# A nanobody interface with methylmalonyl-CoA epimerase

The target was methylmalonyl-CoA epimerase from a candidate division NC10 bacterium, and the binder was a nanobody (VHH).

Target sequence: MARRIEHIAVAVKDVKASVKLFETLLGMKGSDIETLPEEHVKVAFFELEGSHLELVQGIGSDSPMSTFIERRGEGLHHICVEVEDLPQTLELLHAAGFPLIDRVPKAGSRGRRVAFVHPKGCSGVLIELVEQPSRA

Starting nanobody: QVQLVESGGGLVQAGGSLRLSCGASGTIVELQNMGWYRQASGKQRELVASITSSGSINYADSVKGRFTISRDNAKNTVYLQMNSLKPEDTAVYYCKALEVEFGLGYEYWGQGTQVTVSS

This is the structural model for those sequences.
Amino acid sequence: MARRIEHIAVAVKDVKASVKLFETLLGMKGSDIETLPEEHVKVAFFELEGSHLELVQGIGSDSPMSTFIERRGEGLHHICVEVEDLPQTLELLHAAGFPLIDRVPKAGSRGRRVAFVHPKGCSGVLIELVEQPSRA
Amino acid sequence: QVQLVESGGGLVQAGGSLRLSCGASGTIVELQNMGWYRQASGKQRELVASITSSGSINYADSVKGRFTISRDNAKNTVYLQMNSLKPEDTAVYYCKALEVEFGLGYEYWGQGTQVTVSS
Repeated sequence: MARRIEHIAVAVKDVKASVKLFETLLGMKGSDIETLPEEHVKVAFFELEGSHLELVQGIGSDSPMSTFIERRGEGLHHICVEVEDLPQTLELLHAAGFPLIDRVPKAGSRGRRVAFVHPKGCSGVLIELVEQPSRA
Repeated sequence: QVQLVESGGGLVQAGGSLRLSCGASGTIVELQNMGWYRQASGKQRELVASITSSGSINYADSVKGRFTISRDNAKNTVYLQMNSLKPEDTAVYYCKALEVEFGLGYEYWGQGTQVTVSS
């Protein structure tokens, strides 16, 4: 069902500065900074053997991510787990009583469907589920 | 699953008043920014009024002075008091809420309530 950690997301106030910090910490170059206008964020990531460490900055003081950071500060935001069958996984988690933010899959920013599970049912961790890529 | 349910629509004569309510059910996330939109037949949906969790309010120019938005955070409910109604206010009115608790930015919409203002 679950295959792997697809990424761990870190909310940051300044993605450019944080890329430099993590380049030193990890001993590797990060990706180019990408602007996602529809989500009102800038992102960068480090690829770690198929998993990613993702840095996310809000754009605009009123954006959802900027508002979150102002209220909660910088830090771990969520863990994204790739699953083989997202609809089936959501049905199983629902039946098991997990608090689902997304009851059904939604389109993700990278062309794969996603769903979030509320941290109340996940030991305080916001969990994102992403469906695996289509098989070639 | 978050569901927004509008109520209070109906038929009213010009100059009359209606009070719309939008209640949230199945709320697993905190709903912060709420508002009302309307869509007249054959037209695009337009903002009528919005209110943030901090109390910041915005109105469309066409309704300023006639409509008042308010919210009850304890009940996750937003209200729209509509006074001095005009036939031009005839539309389906939709409630919207924005999730900001986790920074995901999800938008939730109600199914709408019909407001008809007769001349």

Residues are numbered sequentially along each chain, without an antibody scheme. The target site comprised a loop from P99 to V104, further loop residues H118 and L126, strand residues H77, K106 and F116, and helical residues P64, M65, F68, R71, R72, P119 and K120. However plausible, the structures and binding effects described here were all computed rather than measured.

Initially, the binder's CDR1 contacted the target through I28, V29 and E30, its CDR3 through F102, L104 and Y106, and its framework through Q1. Each mutant was made from, and compared with, the best design so far, termed the reference.

## CDR1 and the flanks of the site

Once the binder acquired Q32Y and G103F, the complex was predicted to be less stable. Q32 had only grazed target R71, and G103 target P64, M65 and F68. The mutant could not be placed reliably. A phenyl ring may have crowded the helical residues, but neither replacement was isolated.

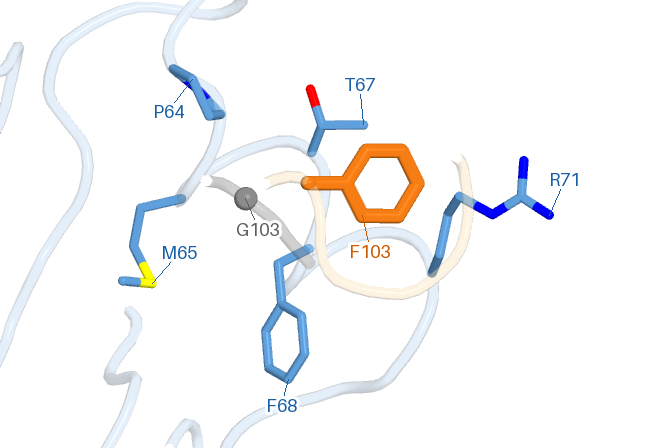
G103F near target P64, M65 and F68, with the old side chain in gray, the new one in orange and target residues in blue. Each close-up shows one of several predicted models, with close polar atoms joined by dashes; the discussion ignores those that don't recur across predictions.

Owing to I28D and L98S, the modelled complex strengthened, and this mutant became the reference. I28 had rested against target P99, L100, I101 and H118, hydrogen bonding to H118 through its backbone. In a shifted pose, D28 instead formed a salt bridge with target R103. Binder G26 and T27 gained hydrogen bonds to the backbones of target R103 and I101, respectively, and binder L31 met P99. The binder gave up V29's packing with I101, E30's salt bridge to R71 and Y106's hydrogen bond to D102. Position 98 made no lasting contact in either form, so charge pairing was a plausible, though unproven, source of the gain.

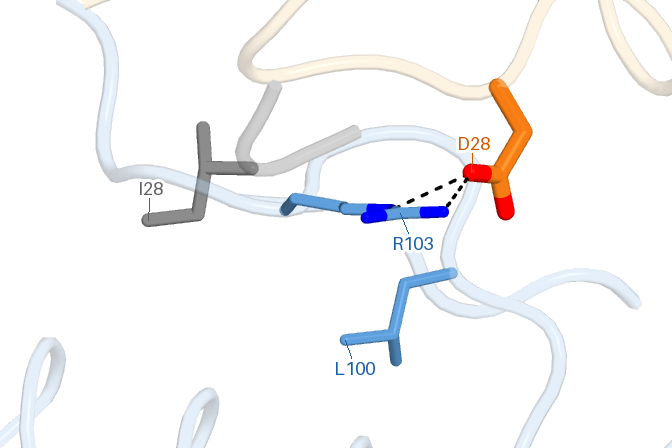
I28D near target L100 and R103, with the old binder laid onto the new pose.

## CDR3 between the helices and strands

For G103T, the direction of predicted binding was sharply downward. Glycine had skimmed target P64, M65 and F68, whereas threonine yielded no dependable pose. Its branched side chain may have lacked room, or disfavored a backbone conformation open to glycine.

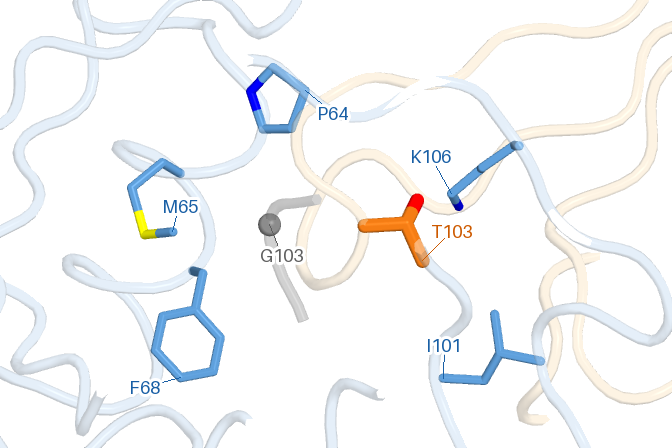
G103T laid onto the earlier design's pose, near target P64, M65 and F68.

With G105R in the binder, the complex was expected to be less stable. Glycine had only brushed target P64, while arginine lay against P64 and H40 and hydrogen bonded to H40. Binder Y106 also regained its contacts with target D102. These added interactions did not explain the decline.

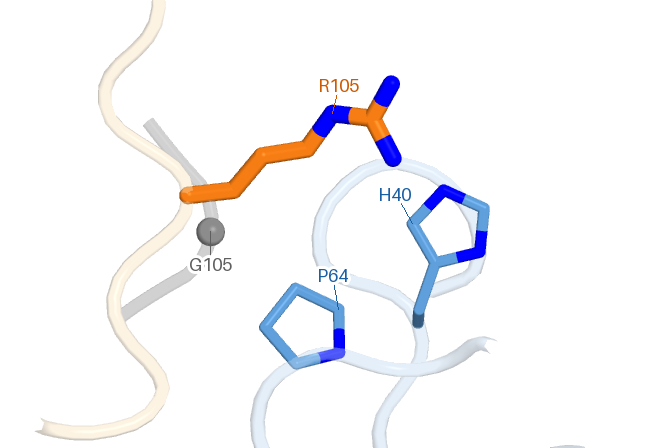
G105R beside target H40 and P64.

Following F102S and Y108W, the computed complex weakened. F102 had nestled among target I101, H118, P119 and L126, its backbone hydrogen bonded to H77, while Y108 had scarcely reached target D102 and K106. No reliable pose emerged. Loss of the phenyl ring seemed the likelier cause, although the replacements were not separated.

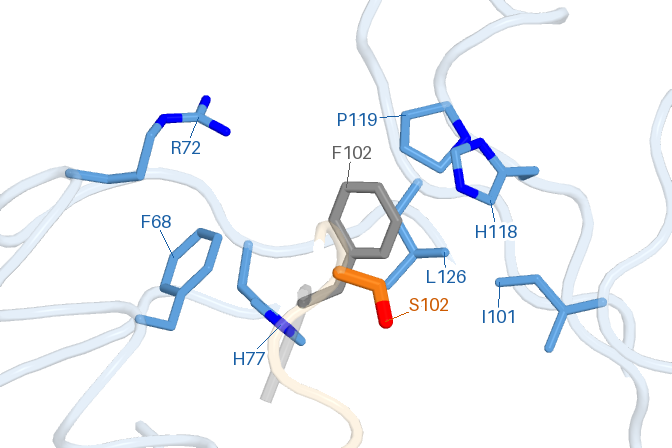
F102S among target H77, I101, H118, P119 and L126.

L104S and Y106P together sent predicted binding steeply downward. L104 had leaned on target F116 and Y106 on target K106, and the mutant's placement was uncertain. Serine removes nonpolar surface, while proline removes the aromatic ring and constrains the backbone, so either could have contributed.

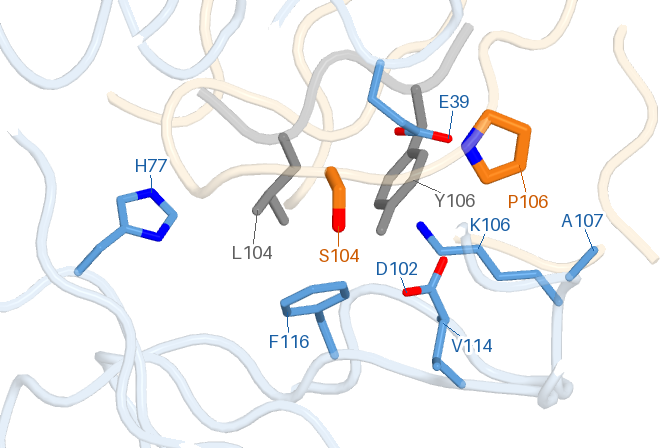
L104S and Y106P near target D102, K106 and F116.

## Contact residues and their neighbors in both loops

When the binder took on D28E and V100W, the modelled complex became less stable. D28 had paired with target R103, V100 had lacked a consistent partner, and the mutant gave no trustworthy pose. The longer acid might have fitted poorly, or tryptophan might have disturbed CDR3.

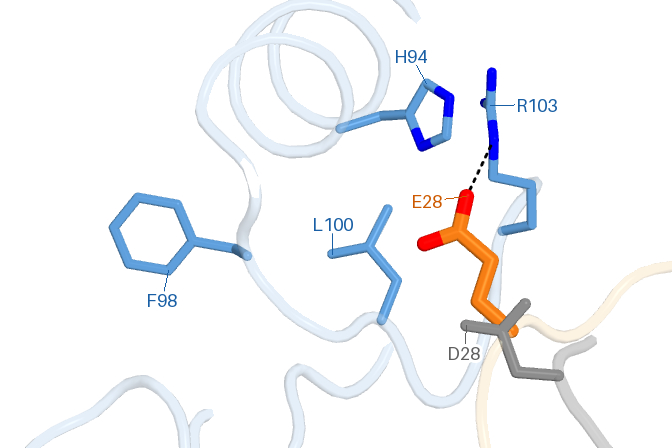
D28E near target H94, L100 and R103.

Owing to N33T and V100T, the predicted complex strengthened, and both replacements entered the reference. Neither position held a steady target contact before or after, so the contacts left the gain unexplained. An effect on loop shape was possible.

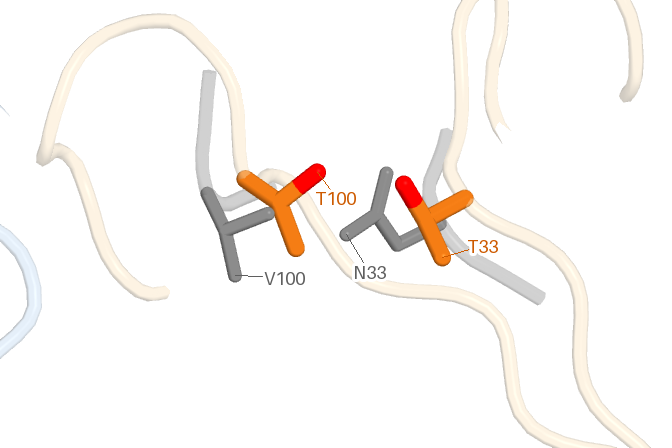
V100T and N33T, with no target residue close enough to be drawn.

For G26M with Y106H, expected binding fell sharply. G26 had shared a backbone hydrogen bond with target R103, and Y106 had lain against target K106 and F116. The mutant could not be positioned with confidence. Both lost glycine flexibility and a smaller, more polar ring were candidate causes.

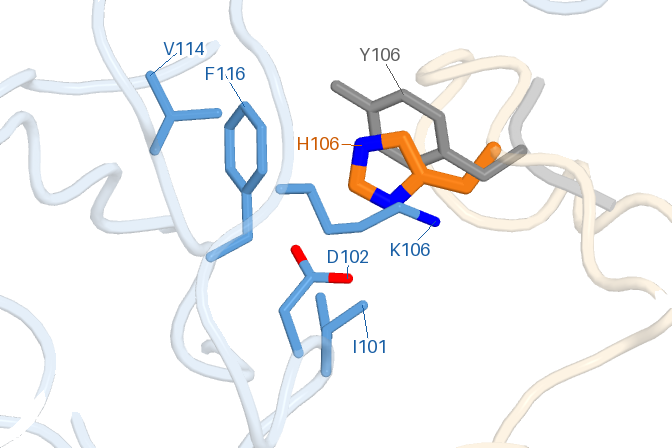
Y106H near target D102, K106 and F116.

Once the binder carried G103K, the complex was predicted to be far less stable. Glycine's light contact with target P64, M65 and F68 gave way to an unresolved pose. A long, flexible side chain thus fared poorly too, supporting the inference that this position needed glycine's size or backbone freedom.

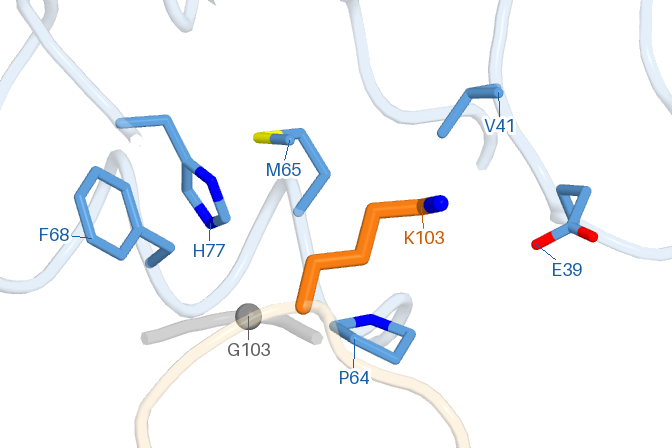
G103K near target E39, P64, M65 and F68.

After Y106I, the modelled complex remained about as stable as before, and the reference was retained. Isoleucine kept tyrosine's contact with target K106 but not with F116, and binder Q32 lost its hydrogen bond to the backbone of target I101. A nonpolar side chain apparently sufficed in this background.

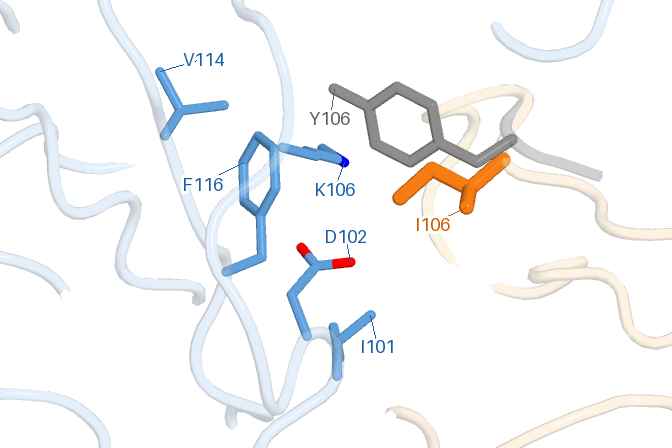
Y106I near target I101, K106 and F116.

For F102H, predicted binding moved downward. Histidine preserved the backbone hydrogen bond to target H77 and the packing with H118 and P119, but lost I101 and L126. Binder Y106 also parted from target F116. The polar ring probably suited these aliphatic neighbors less well than phenylalanine did.

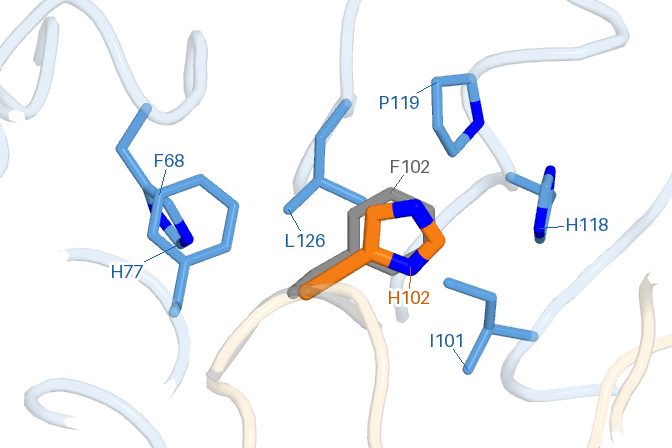
F102H among target H77, I101, H118, P119 and L126.

## The target's central loop and adjoining strands

With D28G in the binder, the complex was expected to be much less stable. Aspartate had both rested against target R103 and formed a salt bridge with it, whereas glycine gave no credible pose. This single replacement supported a role for the carboxylate, although extra loop flexibility may also have mattered.

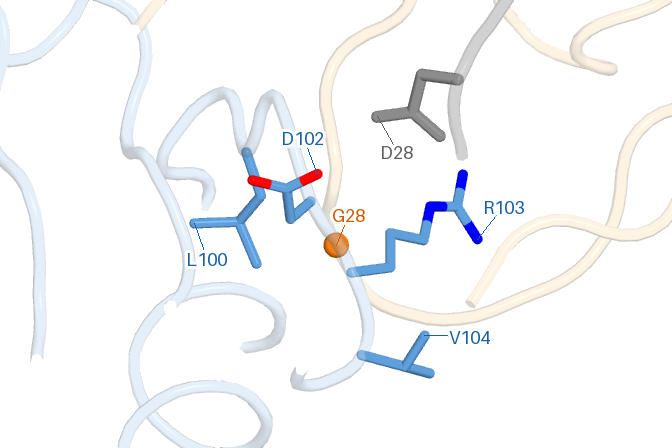
D28G laid onto the earlier design's pose, near target L100, D102 and R103.

Owing to Q32W, the computed complex strengthened, and the mutant became the reference. Glutamine's hydrogen bond to the backbone of target I101 was exchanged for tryptophan packing against that residue. Binder Y106 gained contact with I101 and D102, including a hydrogen bond to D102. Meanwhile, binder G26 lost its bond to target R103, and binder F102 lost I101 and L126. Covering the nonpolar I101 with the W32 and Y106 rings plausibly outweighed these losses.

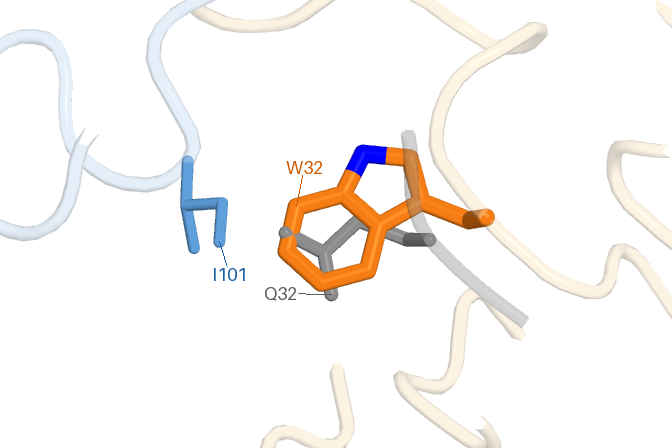
Q32W beside target I101.

For D28E with Y106I, the direction of predicted binding was downward. E28 lost the salt bridge to target R103 and merely brushed H94 and L100. I106 only grazed target I101 and K106, forfeiting tyrosine's packing and its hydrogen bond to D102. Although tolerated earlier, Y106I may have had more to lose alongside W32, so the decline could not be assigned to D28E alone.

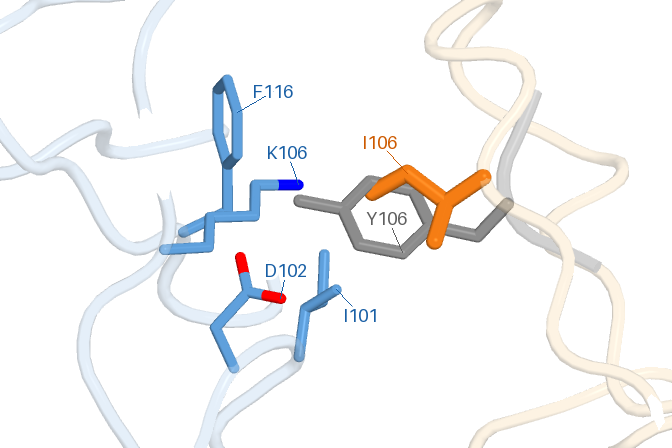
Y106I near target I101, D102 and K106.

When the binder acquired L104F, the modelled complex became far less stable. Phenylalanine kept leucine's contacts with target F116 and L126 and added H77. Binder G26 and T27 recovered hydrogen bonds to the target backbone, and F102 again met target I101, but Y106 lost its hold on I101 and D102. The larger ring may have displaced Y106, though the contacts hardly accounted for so large a decline.

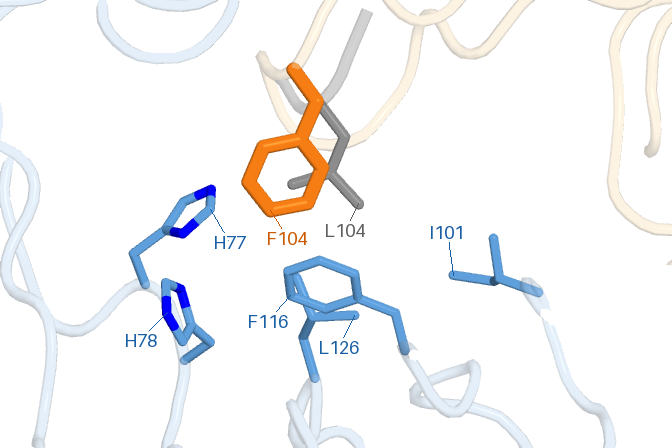
L104F among target H77, F116 and L126.

## The interface as a whole

The best design carried I28D, Q32W, N33T, L98S and V100T. It was predicted to bind far better than the starting nanobody, and its interface was modelled with moderate confidence.

Final nanobody: QVQLVESGGGLVQAGGSLRLSCGASGTDVELWTMGWYRQASGKQRELVASITSSGSINYADSVKGRFTISRDNAKNTVYLQMNSLKPEDTAVYYCKASETEFGLGYEYWGQGTQVTVSS

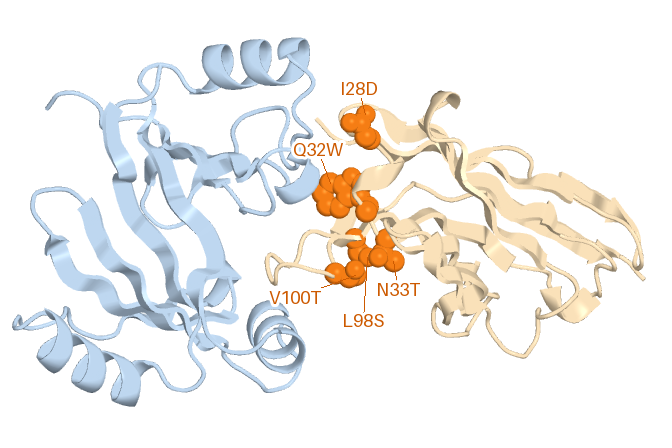
The whole final complex, with the target in pale blue, the binder in pale orange and side chains that differ from the start as orange spheres.

In CDR1, the predictions favored a short acid, D28, opposite target R103, and a broad aromatic, W32, against target I101. Binder L31 covered target P99 and H118 but was never varied. S98, T33 and T100 arrived through paired replacements, leaving their individual value unknown, although the T100 backbone ultimately hydrogen bonded to target R71.

In CDR3, the predictions favored phenylalanine at 102 against target H118 and P119, with its backbone bonded to H77, and leucine at 104 against target F116 and L126. Tyrosine at 106 offered both packing with target I101 and K106 and a hydrogen bond to D102, though isoleucine was tolerated before W32 arrived. The predictions argued against replacing the glycines at 103 and 105, removing the acid at 28 or possibly lengthening it, making 102 polar, and enlarging 104 to phenylalanine.